# Mutating a minibinder against a Sebaldella MobA-like NTP transferase domain-containing protein

Target: MKTGAVIMASGFSRRMGENKLLLKYKGKTFIENTADKALEYGFDKIILVTSHKEVEQILGDFVKSSNNFMIVTNKNPAFGLSESIKNGLKELRECDVCMFFTGDQPGLTLGTIKRILGRAGKDKIIIPKYRGKNGMPTAFGSDFFDELMKLEGDSGGKQIMNSHKESIEYVEINDPLEGFDIDTREDYEYFISKI

Starting binder: SETLRRIQSLIDSFDENGSFSPSDREEAFSLILEFGNQPNNLLLMLAGQSDSRRFERIVEKVNADPDSASDEDIIWALDFPQYVQS

Predicted complex (target, then binder):
């Protein structure tokens, strides 16, 4: 099974002035930790999509040291999330499965990545649940790639979710740190205190 | 789209005035709920775990007690659909 990863590292932060992806944990940024976990799993190809020069600079060494790691710059930063998805996925059309990562989940473990991908297949959508709520990372089989390439912001991708309910499989993740949201400085300090 | 233009107009007004008028708050609530009450929104799911959960919490505040939503909650909740849908 040929596996691809899209790390969505464009994010948004209009007023807080902070890019969560650049927050540090044990000397590495959250985005570096995400990239390391994707490399550790051993995806056949890893695409990081970003509009941030700082992210490009920080991850430049990953590109140089790994044949299977590529950075794609979002050409039109006025485009939102659907453009980021499509810019990453177009590089992975030959894969059987694509997993979408976000850089805002520092508690994510390799074990969870393995559990999700262990359920994956060309005709499957695998969604982790954290305390009953849908989360990330999410794996999509290649049967859905054409529909993902047609995503538009206004539609929200409802067609894919509504038309393919029987292809969706949920994986319950019980570790509270993997599901922990970091929205504030206090959240960050709490997370860091728990390792 | 028309929804995104209405959102941008509210963002621009907030940027100019530093706060939302009562009528701007009411329009912002309507737009936030319109976006937040869409079932099976794949782009909302793929936007990221913490950001999507923060948006859901703001939707819950607005539904339960609109006065509990701060201007900071509202402007963040307008920015998020702008990113997701644009």
């Amino acid at each position: 099974m040929k596996t691809g990863a899209v790390i969505m590292a464009s994010g948004f932060s209009r007023r807080m002035g902070e890019n969560k992806l650049l927050l540090k944990y044990k000397g590495k940024t959250f985005i570096e930790n995400t990239a390391d976990k994707a490399l550790e799993y051993g995806f056949d190809k890893i695409i990081l999509v970003t509009s941030h020069k700082e992210v490009e600079q920080i991850l430049g060494d990953f590109v140089k040291s790994s044949n299977n790691f590529m950075i794609v710059t979002n050409k039109n930063p006025a485009f939102g999330l659907s453009e980021s998805i499509k810019n990453g996925l177009k590089e992975l059309r030959e894969c059987d499965v694509c997993m979408f990562f976000t850089g805002d989940q520092p508690g994510l473990t390799l074990g969870t990545i393995k559990r999700i991908l262990g359920r994956a297949g060309k005709d499957k959508i695998i969604i982790p649940k954290y305390r009953g709520k849908n989360g990330m990372p999410t794996a999509f089989g290649s049967d859905f790639f054409d529909e993902l390439m047609k995503l538009e912001g206004d539609s929200g991708g409802k067609q894919i979710m509504n038309s393919h309910k029987e292809s969706i499989e949920y994986v319950e993740i019980n570790d509270p740190l993997e599901g922990f949201d970091i929205d504030t400085r206090e959240d960050y300090e709490y997370f860091i205190s728990k390792i | 789209s028309e929804t995104l233009r209405r959102i941008q107009s509210l963002i621009d007004s907030f940027d100019e005035n530093g706060s939302f008028s009562p009528s701007d708050r009411e329009e912002a609530f309507s737009l936030i709920l319109e976006f937040g009450n869409q079932p099976n929104n794949l782009l909302l799911m793929l936007a990221g775990q913490s950001d999507s959960r923060r948006f859901e919490r703001i939707v819950e505040k607005v539904n339960a007690d609109p006065d509990s939503a701060s201007d900071e909650d509202i402007i963040w909740a307008l920015d998020f659909p702008q990113y997701v849908q644009s």

All structures and effects described here were predicted, and no binding measurements contributed.

## Step 1: Y to L at position 83, V to I at position 84

In the binder's fifth helix, Y83 lay against target F12, G80 and L81, while V84 grazed L81 and G153. For this variant, the interface was predicted to bind about as well as before, so the starting design remained the current lead. L83 held no steady contact and I84 only brushed target A78. The contacts did not explain why these losses cost so little.

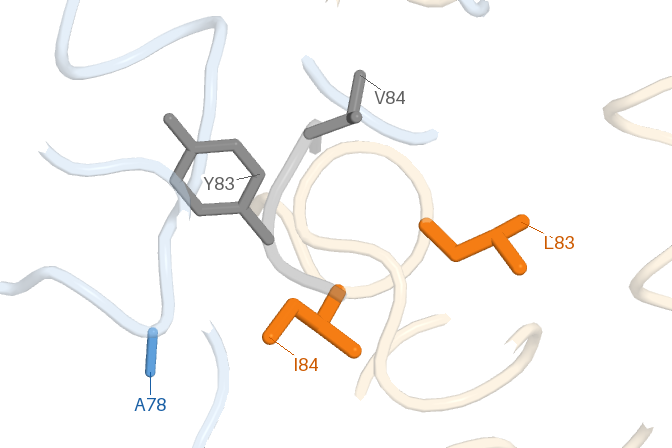
Y to L at position 83 and V to I at position 84 near target A78, with the old binder laid onto the new pose, old side chains gray, new ones orange and target residues blue. Only one of the repeated predictions is pictured each time, with dashes for its possible hydrogen bonds; the text follows the consensus of the predictions, so the two can differ.

## Step 2: Q to W at position 49

Q49, in the binder's fourth helix, rested against target Y130. The variant gained predicted affinity and became the current lead. W49 kept that contact, reached target Q105, K133, G135, G179 and D181, and hydrogen-bonded to the G179 backbone; its own backbone bonded to D104. The broad ring probably filled space that glutamine had left open.

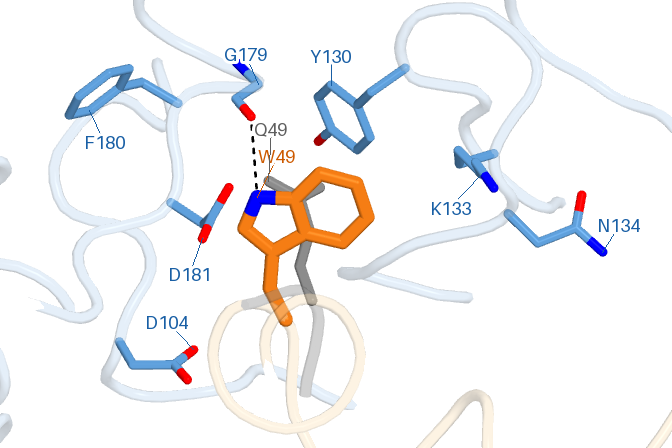
Q to W at position 49, with target D104, Y130, K133, G179 and D181.

## Step 3: N to D at position 41, A to L at position 47

Binder loop residue N41 packed against target G156, and A47, in the third helix, skimmed target L81. Following these mutations, the modelled complex was less stable, and both were dropped. L47 packed against L81, but D41 had no steady partner and binder W49 lost its hold on target D104 and Q105. Either mutation could have disturbed the fit.

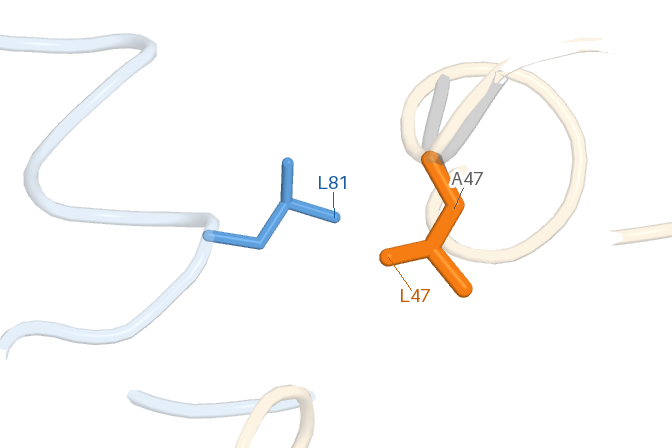
A to L at position 47, beside target L81.

## Step 4: D to E at position 79, Q to M at position 85

In the binder's fifth helix, D79 touched target F12 and formed a salt bridge with R14, while Q85 met G153 and the D154 backbone. Built from the current lead, this variant was the stronger predicted binder and replaced it. E79 stayed on F12 and moved its salt bridge to target R15, and M85 packed against D154. The longer acid may have suited the arginine-bearing loop, though neither mutation was tried alone.

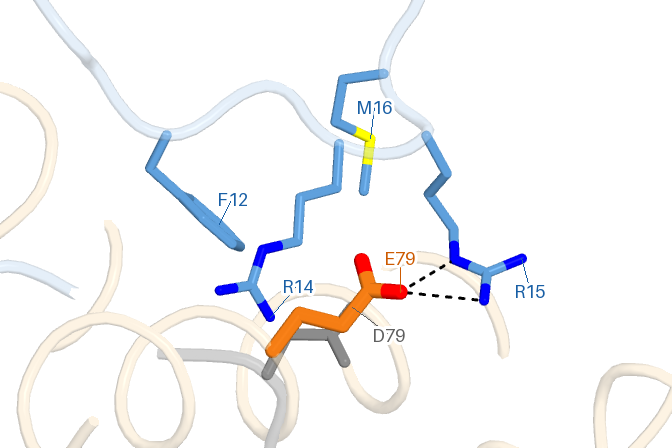
D to E at position 79, with target F12, R14, R15 and M16.

## Step 5: R to H at position 53

R53, in the binder's fourth helix, lay against target D181 and the similarly charged K133. The mutation was expected to weaken binding and was not kept. H53 hydrogen-bonded to D181, but binder Q38 lost contact with target K158. A long, positive side chain probably complemented the acidic D181 better than a mostly neutral histidine did.

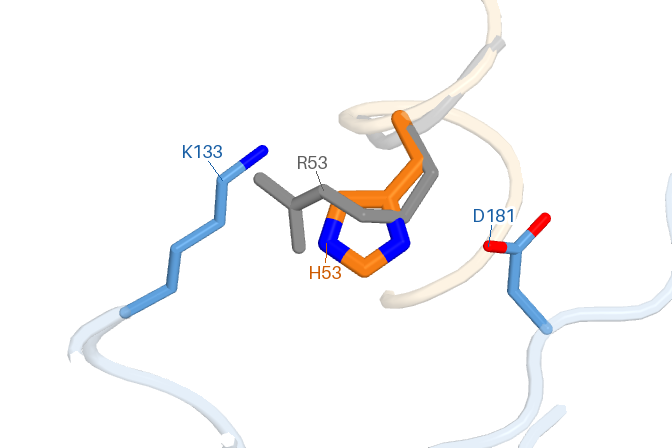
R to H at position 53, with target K133 and D181.

## Step 6: S to Q at position 1, E to Y at position 56

The binder's terminal S1 grazed target D154, and E56, in the fourth helix, paired with target K133. Predicted binding after these mutations was weaker, so the current lead stood. Neither new residue found a steady contact. Losing the salt bridge was the likelier cause, although that mutation was not isolated.

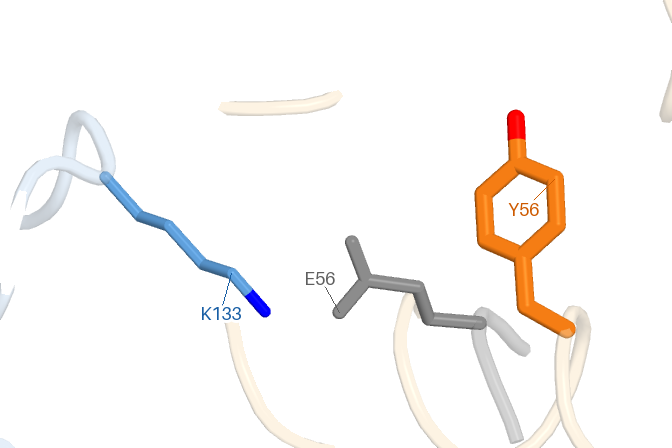
E to Y at position 56, near target K133.

## Step 7: F to N at position 35, P to E at position 39, L to K at position 43, P to M at position 81

Binder F35 and P81 had no steady contacts, and P39 brushed target K158. L43, in the third helix, sat against target L81, S82, G153 and G156. For this variant, the interface was predicted to bind better, and all four mutations entered the current lead.

K43 packed against target L81 and L151 and hydrogen-bonded to the G153 backbone, as suits a long carbon chain with a polar tip. The other mutations added no contacts of their own, but binder S50 and D51 gained hydrogen bonds with target D104. No single mutation could be credited.

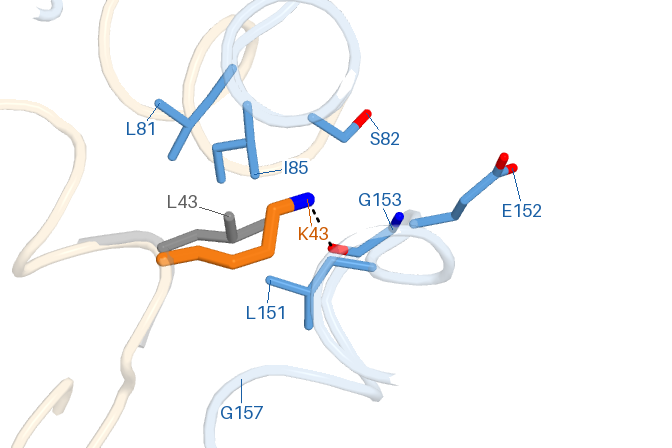
L to K at position 43, with target L81, S82, L151 and G153.

## Step 8: I to L at position 75, W to Y at position 76

In the binder's fifth helix, I75 leaned on target R15 and W76 on target F12. The variant lost predicted affinity and was set aside. Both contacts survived, and Y76 also reached R14. Further off, binder D51 lost its salt bridge with target K20 and W49 left K133, so a small shift in pose may have been responsible.

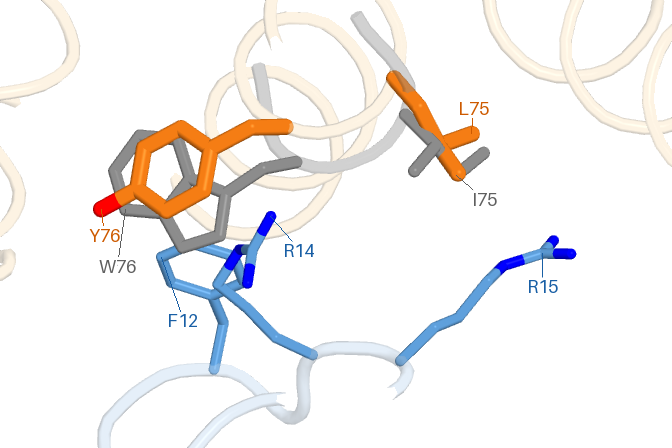
I to L at position 75 and W to Y at position 76, with target F12, R14 and R15.

## Step 9: L to Y at position 44, W to Y at position 76

L44, in the binder's third helix, had no steady contact, while W76 rested on target F12. Following these mutations, the computed complex was more stable, and it became the current lead. Y76 stayed on F12, and Y44 made no steady contact either. However, binder N41, M45 and A47 gained packing against target G157, M136 and L81 respectively, suggesting that the third helix had settled differently. Since Y76 also appeared in step 8, the accompanying mutation apparently made the difference.

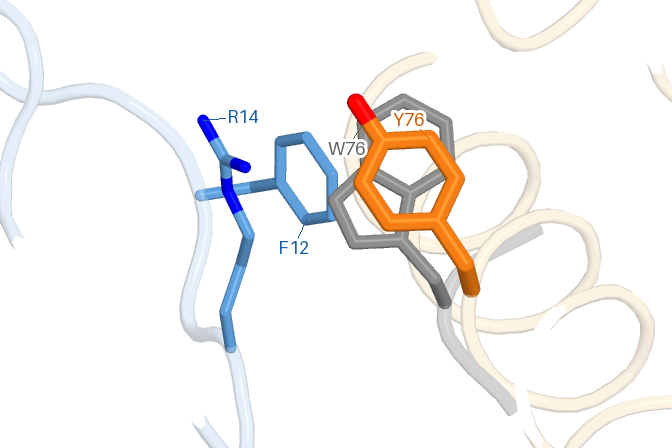
W to Y at position 76, with target F12 and R14.

## Step 10: L to N at position 42, Y to D at position 76

L42, in the binder's third helix, nestled among target F140, G157, I160 and M161, and Y76 lay on target F12. Made from the current lead, this variant was a far weaker predicted binder and was discarded. N42 hydrogen-bonded to target N134 but kept only M161 of its old partners, and D76 merely grazed F12 and S13. Both mutations put polar groups against hydrophobic surfaces, a likely reason for the drop.

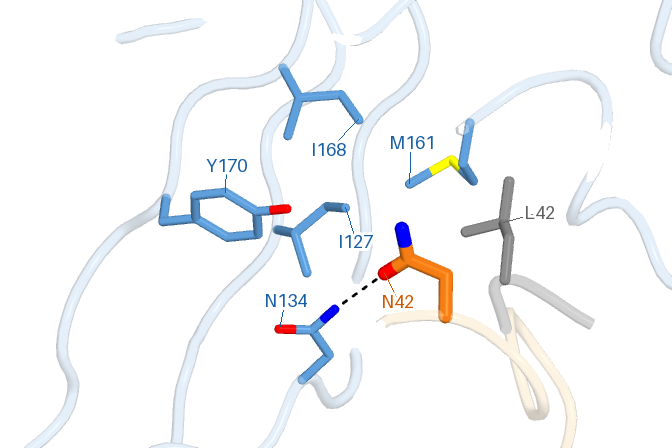
L to N at position 42 with target I127, N134, M161 and Y170, the old binder laid onto the new pose.

## Step 11: G to A at position 48, F to W at position 80

G48, in the loop between the binder's third and fourth helices, skimmed target T102 and D104. F80, in the fifth, packed against target F12. The mutations were expected to weaken binding greatly, and neither was kept. W80 still met F12, but A48 had no steady contact and neighbouring W49 lost target D104 and K133. The turn may have needed glycine's flexibility, or tryptophan may have been too bulky.

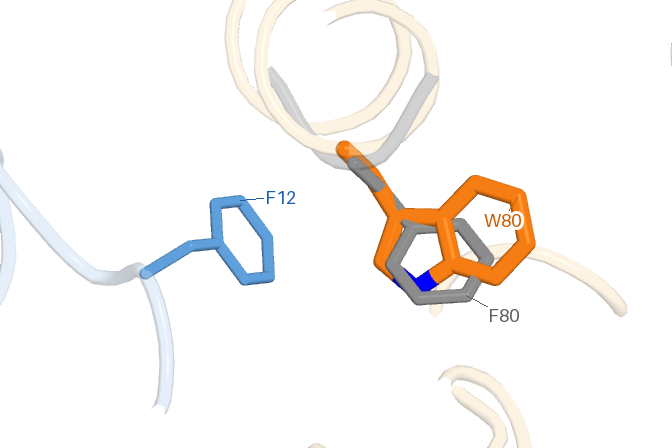
F to W at position 80, beside target F12.

## Step 12: D to E at position 51, F to D at position 80

Binder D51, in the fourth helix, and F80 both touched target F12, with D51 also close to the acidic target D104. Predicted binding after these mutations was much weaker, and the current lead stood. E51 remained near D104, while E51, D80 and binder Y76 all lost F12. Stripping the cover from that aromatic ring was the probable cost.

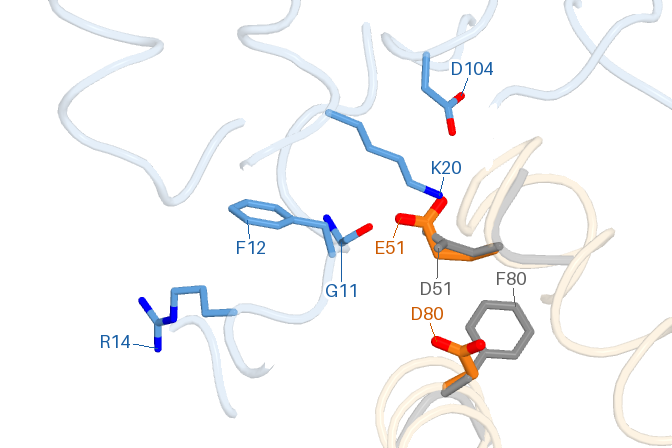
D to E at position 51 and F to D at position 80, with target F12, K20 and D104.

## Step 13: N to D at position 40, K to L at position 43

Binder loop residue N40 hydrogen-bonded to target N134. K43 packed against target L81 and L151 and bonded to S82 and G153. For this variant, the interface was predicted to bind much as before, so the current lead was retained. D40 kept the N134 bond, and L43 traded lysine's hydrogen bonds for wider packing. Lysine's charge therefore seemed dispensable.

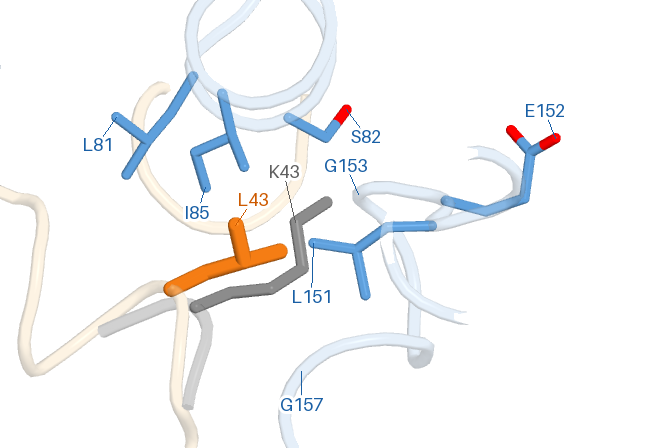
K to L at position 43, with target L81, S82, L151, G153 and G157.

## Step 14: D to E at position 15, L to N at position 46, R to H at position 53, E to Y at position 56

Binder D15, in the first helix, and E56 formed salt bridges with target R15 and K133 respectively, and R53 touched D181. L46, in the third helix, sat among target L81, I85, F100 and M136. The variant lost a great deal of predicted affinity and was rejected. It could not be placed reliably on the target, so its contacts were unknown. Asparagine in a hydrophobic pocket was a plausible cause, but H53 and Y56 had both featured in earlier setbacks.

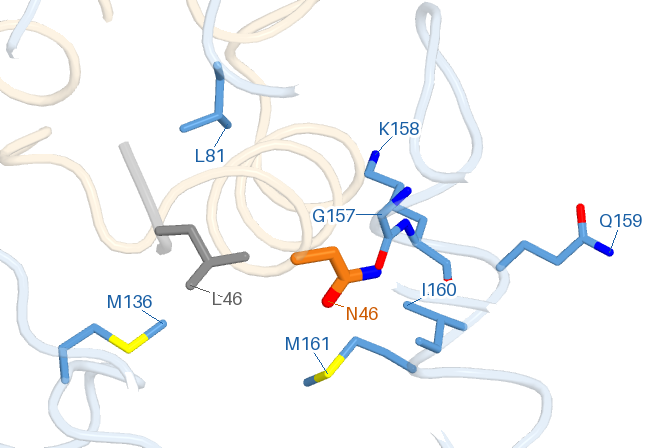
L to N at position 46 with target L81, M136, I160 and M161, the variant laid onto the earlier design's pose.

## Step 15: D to E at position 15, Q to H at position 38, N to R at position 40, Y to A at position 83

Binder D15 paired with target R15, Q38 brushed K158, N40 bonded to N134, and Y83 covered G11, F12, G80 and L81. Following these mutations, the modelled complex was far less stable, and none was kept. E15 and R40 only grazed the target, H38 had no steady contact, and A83 retained just F12 and a backbone bond to L81. The losses probably added up; step 1 cautioned against blaming the missing tyrosine ring alone.

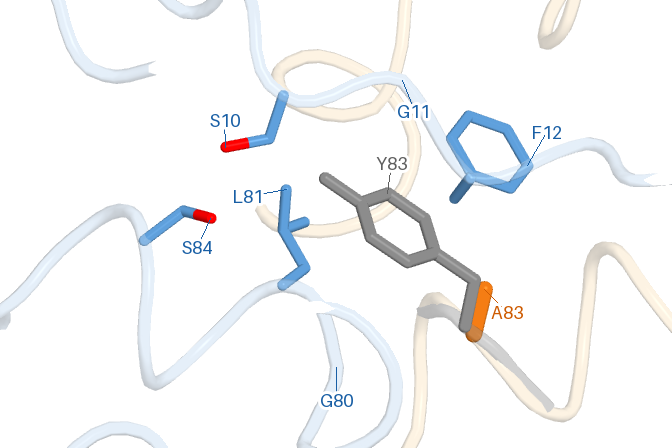
Y to A at position 83, with target G11, F12, G80 and L81.

## Step 16: N to R at position 41, K to M at position 43, L to F at position 46, W to F at position 49

Binder N41 touched target G157 and K158, K43 lay against L81 and L151, L46 occupied the F100 pocket, and W49 spanned the site around Y130 and G179. Built from the current lead, this variant was neither clearly stronger nor weaker in prediction and was not adopted. R41 formed a salt bridge with target D154, M43 packed more widely, and F46 reached F140. F49 kept most of tryptophan's packing but lost K133 and the G179 hydrogen bond. Gains and losses may have cancelled.

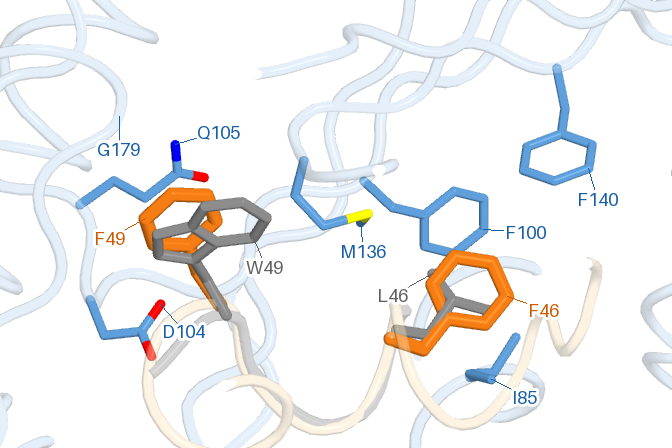
L to F at position 46 and W to F at position 49, with target I85, F100, Q105, M136, F140 and G179.

## The final design and what the target favors

The best design came from step 9 and carried the mutations of steps 2, 4, 7 and 9. It had a confidently modelled interface and was predicted to bind far better than the starting binder.

Final binder: SETLRRIQSLIDSFDENGSFSPSDREEAFSLILENGNQENNLKYMLAGWSDSRRFERIVEKVNADPDSASDEDIIYALEFMQYVMS

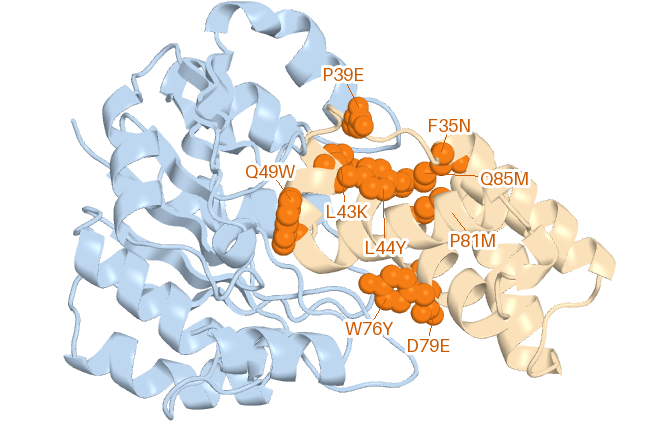
The final complex, with the target pale blue, the binder pale orange and side chains that differ from the start as orange spheres.

The predictions favored a large aromatic at binder position 49, against target Y130, G135 and G179. Tryptophan there was the only gain traced to a single mutation, and phenylalanine was tolerated alongside other changes. They also favored hydrophobic residues at binder position 42, facing target F140, I160 and M161, and at 46, facing I85, F100 and M136. Binder position 43 accepted leucine, lysine or methionine, all able to pack against target L81. Rings at binder positions 76 and 80 covered target F12, helped by the apparently more replaceable Y83.

Around these patches, the modelled interface relied on complementary charge: binder D15 and E79 faced target R15, E56 faced K133, and R53, R54 and R57 faced D181 and D183.

The predictions argued against histidine at binder position 53. With less certainty, because the mutations came in groups, they also disfavored small polar residues at 42, 46, 76 or 80, removing the acid at 56, and combining alanine at 48 with tryptophan at 80.